Researcher: How does a small helical protein grip a patch where greasy and aromatic side chains lie among charged ones? The target is an XRE family transcriptional regulator from Streptomycetaceae, and the binder is a 70-residue minibinder.

Target: MTALPDDRELLKMAQRGMTHEEIGNLYGVTKQAVNKRLRALGYSSKPIARAVAELLPWDVEKEHRKALRYVNLRYWMRMQLGDEEVPAVRQRDGRNYAYLLAVKEVVLDYDAATGWSEVPRQPSDGRLAIRWPADAPEPSEEARKALELPEV

Starting binder: KISVKALAKEALDFLNEFKKSHDNSPFTKEVIEWMASKLQDMVKHSDDDDSEEDERILRKILKLIEVFIQ

Predicted complex (target, then binder):
Amino acid sequence: MTALPDDRELLKMAQRGMTHEEIGNLYGVTKQAVNKRLRALGYSSKPIARAVAELLPWDVEKEHRKALRYVNLRYWMRMQLGDEEVPAVRQRDGRNYAYLLAVKEVVLDYDAATGWSEVPRQPSDGRLAIRWPADAPEPSEEARKALELPEV
Amino acid sequence: KISVKALAKEALDFLNEFKKSHDNSPFTKEVIEWMASKLQDMVKHSDDDDSEEDERILRKILKLIEVFIQ
Repeated sequence: MTALPDDRELLKMAQRGMTHEEIGNLYGVTKQAVNKRLRALGYSSKPIARAVAELLPWDVEKEHRKALRYVNLRYWMRMQLGDEEVPAVRQRDGRNYAYLLAVKEVVLDYDAATGWSEVPRQPSDGRLAIRWPADAPEPSEEARKALELPEV
Repeated sequence: KISVKALAKEALDFLNEFKKSHDNSPFTKEVIEWMASKLQDMVKHSDDDDSEEDERILRKILKLIEVFIQ
């Protein structure tokens, strides 16, 4: 007996950011069963890996894209959005970076001319991992979820 | 009664042993070095009273270590 909801509801849950494990727990099935059903519907976590940079407010120069802080930020974002294809080593680095930002009480900042820096948090940063530019559109709910720092 | 300085020394010793006993990524080494630097600063503080700031930072470093070894 399949316990999962219909295709439309299932896709909405995944698109809203529920992980496959969360969906499985809700309906009493394995995350593998959820994953299989979603892949049959054309849903894939590969778009998450490509999409996280687009959630960010920066246009990152090519020479700045390999910085460890940026790489680990994106691994954290992928994990927060339920990307189950992040390798275990990368999950650890992303998690350790998010906790490091929280413990140091800094946010990651970017300037195309000078590159990456970490600056002291301000109240307006809220729980975000980054300094959101004042002149950029407000972060989407998906961006806020992906960029949320852990409690410390 | 355990002081901030005494706890910082113990945490620093743990990190030094962890670094020697594990094959750490470059990023992991950077995190360990940051923590060690902060703990060393706490050990160097010469006053008899533990500062509220050092205690706050120490608590957060201990949390990071806890997450780190999982």

Modeller: It has to bury nonpolar surface without stranding charges. All structures and outcomes here are computed and await experimental confirmation. Each trial mutates the baseline, the best design so far.

Researcher: Binder S25, in a loop, grazes target D93. In helix 3, R56 forms a salt bridge with target E105, and R59 has no steady partner. Does S25T+R56L+R59Y compromise recognition?

Modeller: No, predicted recognition is about the same, so the baseline stays. T25 hydrogen-bonds to D93, while L56 and Y59 make no lasting contact. The new bond may offset the lost bridge, or both may matter little.

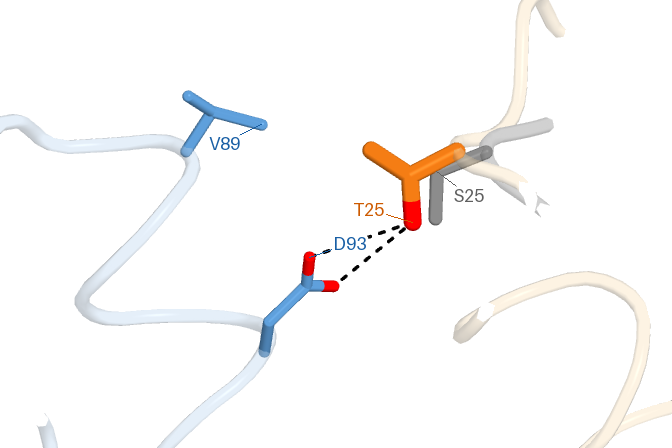
S25T beside target V89 and D93, with the old side chain gray, the new one orange and target residues blue. These views use one predicted model apiece and draw its polar contacts as dashes; the description keeps to bonds found in a majority of the models.

Researcher: Binder E30, in helix 2, pairs with target R69, and V67, in helix 3, rests on target R95 and Y99. Does E30T+V67A hold on more tightly?

Modeller: Seemingly not; its modelled grip stays similar. T30 loses the bridge, but A67 keeps both partners and adds a backbone hydrogen bond to R95, which binder Q70 now also meets. These gains may compensate.

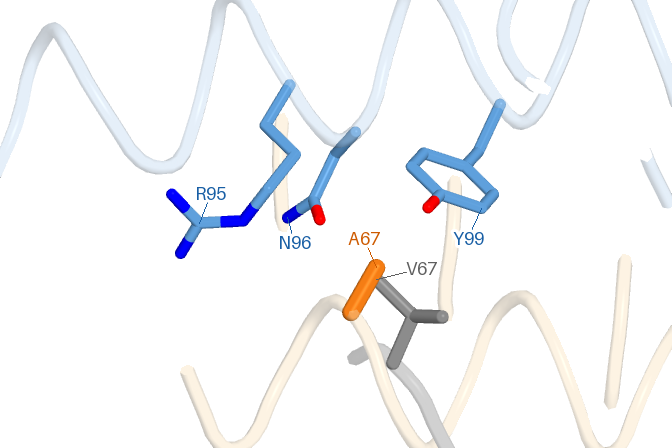
V67A with target R95, N96 and Y99.

Researcher: Binder W34, in helix 2, covers target L100, V103 and K104. K60 meets target V103 and V152 and bridges to E105, while L64 sits on target Y99, L100 and V103. Is W34G+K60P+L64I predicted to be the better binder?

Modeller: No, predicted far worse, with no reliable bound arrangement. Glycine removes a broad nonpolar surface and proline disrupts helices, so there are several possible culprits.

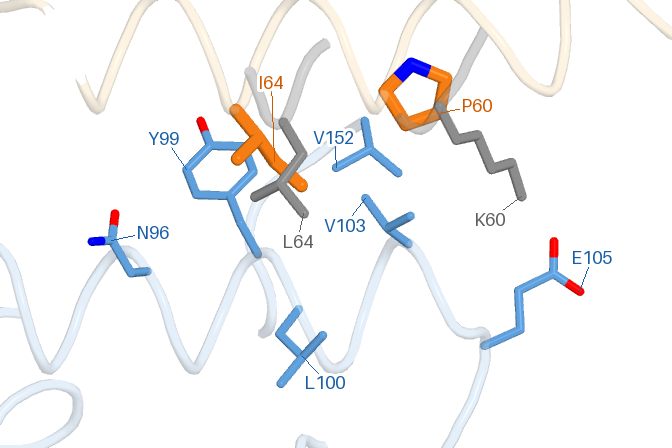
L64I and K60P with target N96, Y99, L100, V103, E105 and V152.

Researcher: Binder I61, in helix 3, has no steady target contact. Does I61L enhance binding?

Modeller: No, predicted binding is essentially unaltered. Leucine makes no lasting contact either, so the interface probably hardly notices.

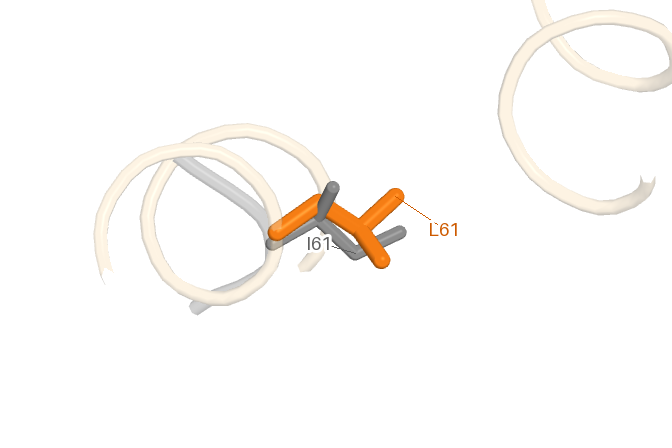
I61L, with no target residue near enough to draw.

Researcher: Binder K63 grazes target Y99, V67 lies against target R95 and Y99, and F68 against target N96. What does K63Y+V67L+F68N do to binding strength?

Modeller: Predicted strength falls sharply, and the binder's placement becomes uncertain. Two larger side chains and the loss of a nonpolar ring may together spoil the fit of helix 3.

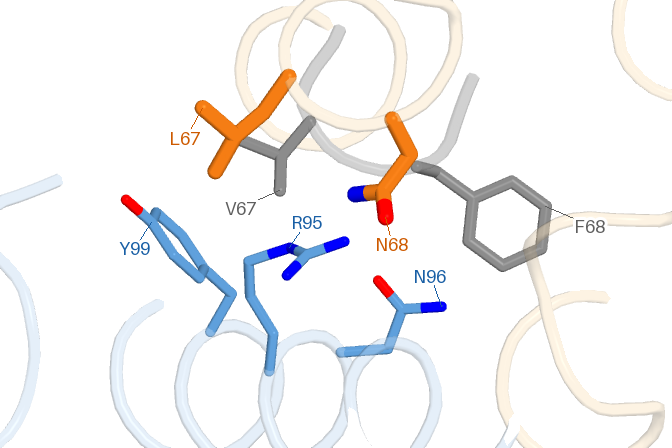
V67L and F68N, laid onto the baseline's pose, with target R95, N96 and Y99.

Researcher: Binder R59 has no steady partner, while L64 contacts target Y99, L100 and V103. Does R59A+L64D compromise recognition?

Modeller: Yes, severely in the prediction, which finds no convincing pose. I suspect aspartate, since burying a charge against nonpolar side chains is costly, though it isn't tested alone.

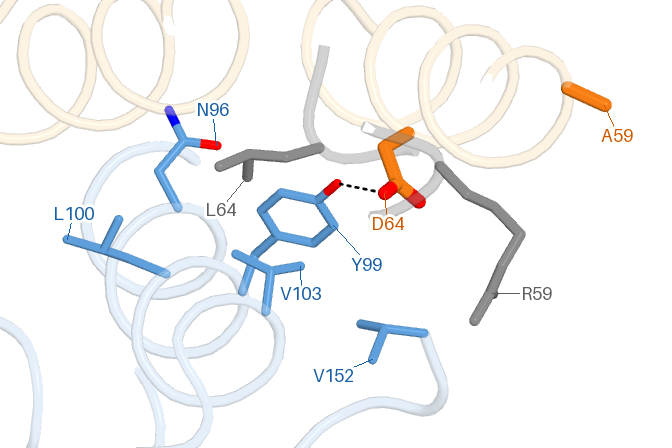
L64D and R59A with target N96, Y99, L100, V103 and V152.

Researcher: Binder R56 pairs with target E105. Does R56E hold on more tightly?

Modeller: Seemingly not; the computed grip stays similar. E56 makes no steady contact, so this bridge looks dispensable, perhaps because binder K60 also reaches E105.

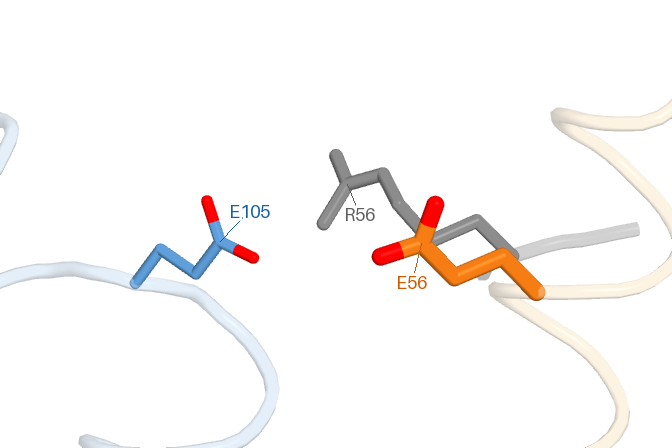
R56E with target E105.

Researcher: Binder V67 nestles against target R95 and Y99. Is V67W predicted to be the better binder?

Modeller: No, predicted worse. Tryptophan keeps both partners, but binder L64 loses target L100. The bulky ring may lever helix 3 away.

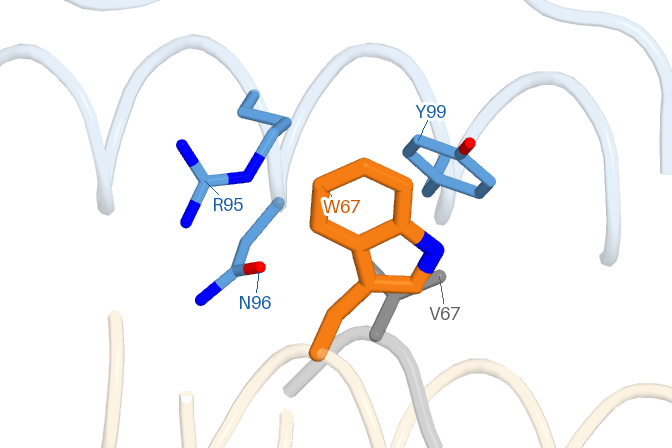
V67W with target R95, N96 and Y99.

Researcher: Binder R56 and K60 both bridge to target E105, K60 also meets target V103 and V152, and R59 is unpartnered. Does R56Y+R59L+K60L enhance binding?

Modeller: No, it reduces predicted binding. L60 keeps the valine contacts, Y56 only brushes E105, and L59 stays unpartnered. Losing the R56 bridge alone is tolerated, so the likely cost is leaving E105 with neither positive partner.

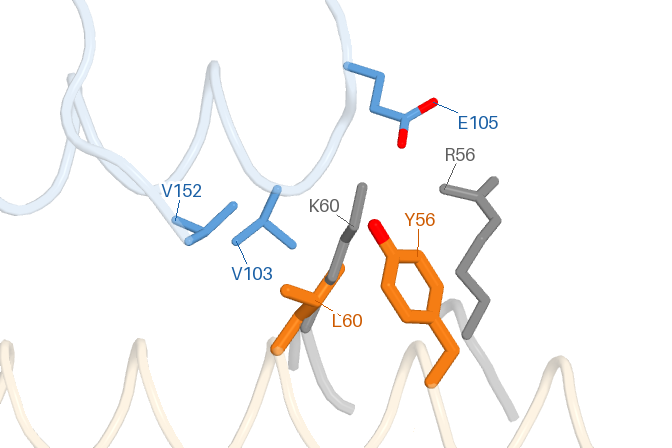
K60L and R56Y with target V103, E105 and V152.

Researcher: Binder S25 grazes target D93, W34 covers target L100, V103 and K104, and I57, in helix 3, has no steady contact. How does S25N+W34Y+I57R affect binding strength?

Modeller: Predicted strength increases, and this becomes the baseline. Y34 keeps L100 and K104, N25 still grazes D93, and R57 stays unpartnered. Binder F27 gains target L100, so the smaller ring at 34 may let helix 2 settle differently, but no single mutation can take the credit.

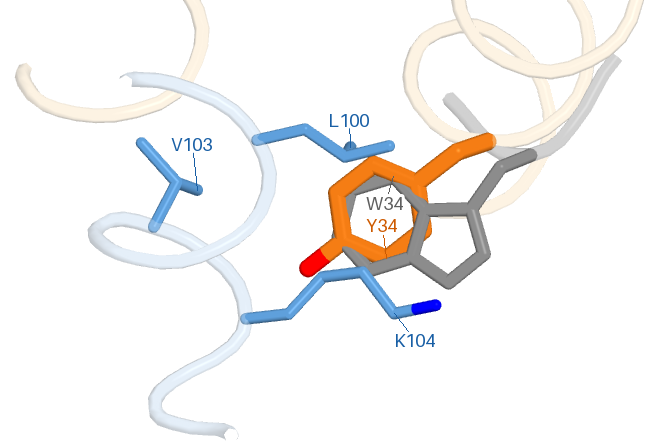
W34Y with target L100, V103 and K104.

Researcher: Binder F27, in helix 2, now lies on target N96, Y97 and L100, and I61 brushes target V103. Does F27R+I61M compromise recognition?

Modeller: Yes, predicted recognition suffers greatly. M61 still brushes V103, but R27 shifts to target L68, R90 and D93, plausibly meeting repulsion from R90. Binder E30 gains target L100 and a bridge to K104, but nears the like charge of E118.

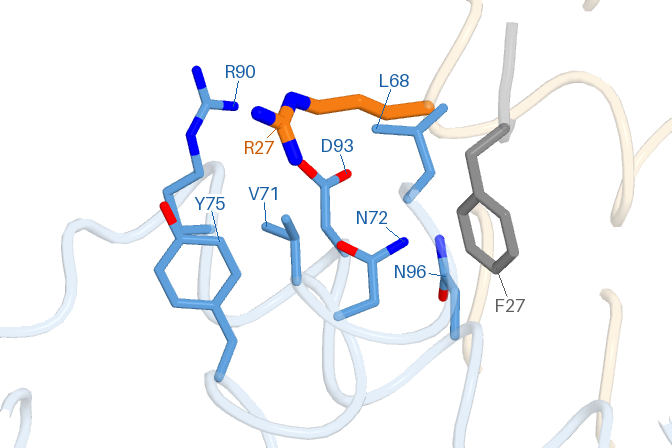
F27R with target L68, V71, N72, Y75, R90, D93 and N96.

Researcher: Binder F27 has those same partners, and its neighbour T28 grazes target D93. Does F27Y+T28N hold on more tightly?

Modeller: Seemingly not; its modelled grip loosens. Y27 meets target L68, Y97 and L100 and hydrogen-bonds to the Y97 backbone, while N28 still grazes D93. The ring leaves N96, but the contacts don't clearly explain the decline.

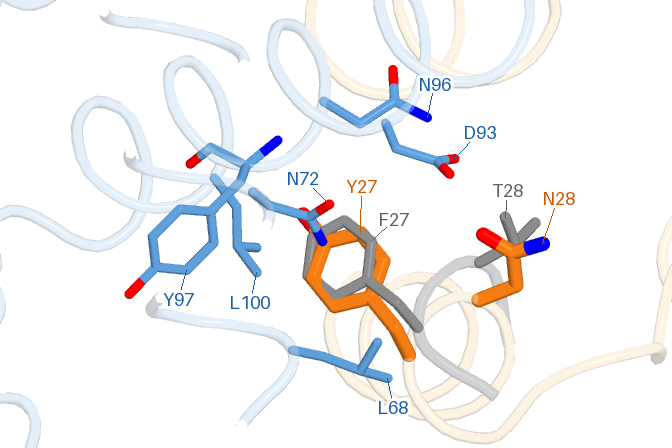
F27Y and T28N with target L68, N72, D93, N96, Y97 and L100.

Researcher: Binder E30 pairs with target R69, K63 now rests on target Y99, and F68 on target N96. Is E30K+K63R+F68Y predicted to be the better binder?

Modeller: No, predicted far worse, without a trustworthy pose. Lysine would face R69 with a like charge, and tyrosine's hydroxyl may fit poorly, but the effects can't be separated.

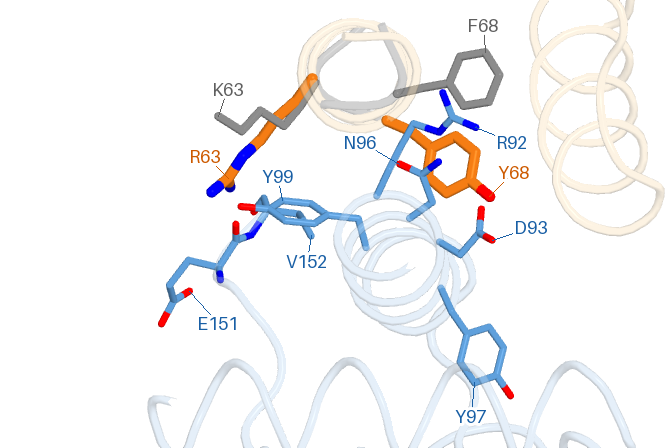
F68Y and K63R, laid onto the baseline's pose, with target R92, D93, N96, Y97, Y99, E151 and V152.

Researcher: Binder F68 leans on target N96. Does F68M enhance binding?

Modeller: Yes, it enhances predicted binding and is carried forward. M68 only brushes target R92 and N96, and binder F27 loses target L100, so added contact isn't the explanation. A flexible nonpolar chain may simply fit more easily than a ring.

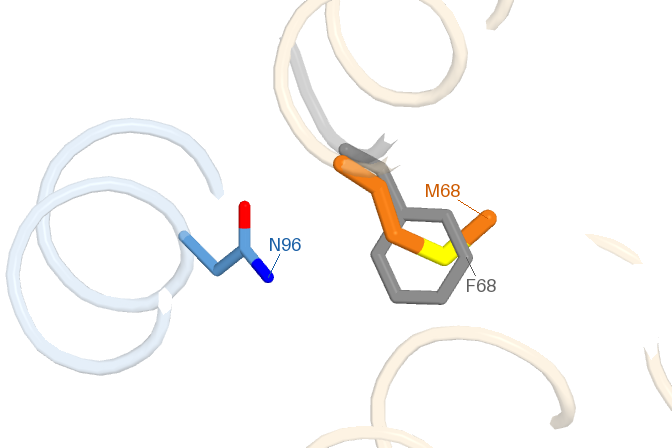
F68M with target N96.

Researcher: Binder R59 now grazes target V152. What is the impact of R59K on binding strength?

Modeller: Predicted strength hardly moves, so the baseline stays. Lysine keeps the charge and loses that faint contact, which probably contributes little.

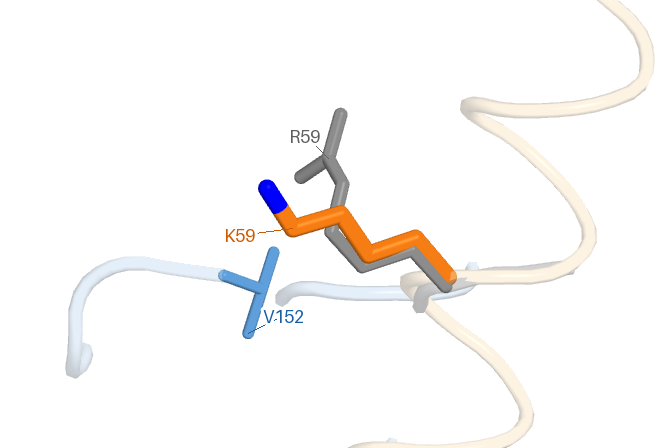
R59K with target V152.

Researcher: Binder F27 now contacts target D93, N96 and Y97, and T28 grazes D93 and N96. Does F27S+T28M compromise recognition?

Modeller: No, predicted recognition improves, giving a new baseline. S27 hydrogen-bonds to target N72 and rests on D93, while M28 brushes target R92 and N96. Binder P26 gains target L68, and E30 gains target L100 despite nearing E118. A small polar residue may let helix 2 sit closer than arginine or a ring allows, though M28 could contribute.

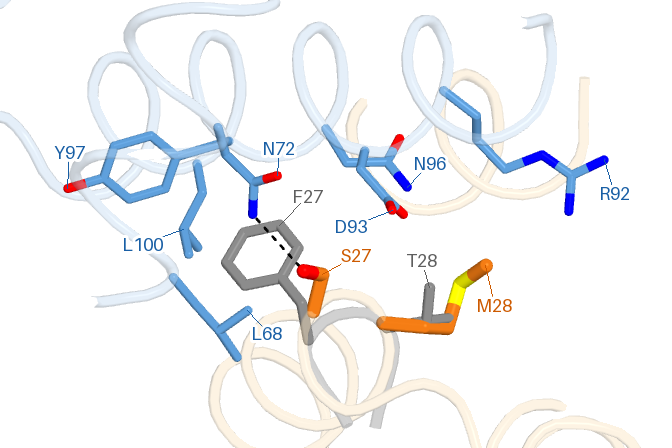
F27S and T28M with target L68, N72, R92, D93, N96, Y97 and L100.

Researcher: Which design is best overall, and what does this target want?

Modeller: The best carries S25N+F27S+T28M+W34Y+I57R+F68M. It is predicted to bind far better than the start, with a confidently modelled interface.

Final binder: KISVKALAKEALDFLNEFKKSHDNNPSMKEVIEYMASKLQDMVKHSDDDDSEEDERRLRKILKLIEVMIQ

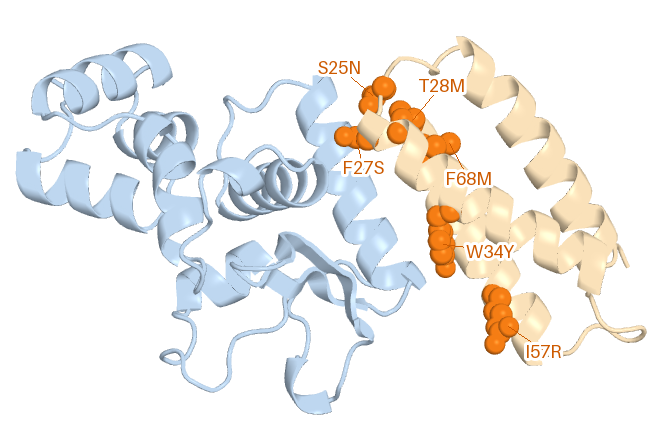
The final complex, target pale blue and binder pale orange, with side chains that differ from the start as orange spheres.

The predictions favor nonpolar cover for target Y99, L100 and V103, supplied by binder L64 with Y34 alongside. They favor a compact residue at binder 67 against target R95 and Y99, and flexible methionine at 68 by target N96.

Around that core, binder N25 and S27 offer short hydrogen-bonding side chains to target D93 and N72, and P26 covers target L68. Binder K60 supplies a positive partner for target E105. E30 pairs with target R69, though that bridge appears replaceable, and binder 56 and 59 look permissive.

The predictions argue against tryptophan at binder 67. Less certainly, since these mutations come in combinations, they argue against charge at 64, positive residues at 27 or 30, glycine or proline in the contact helices, and leaving target E105 unpaired.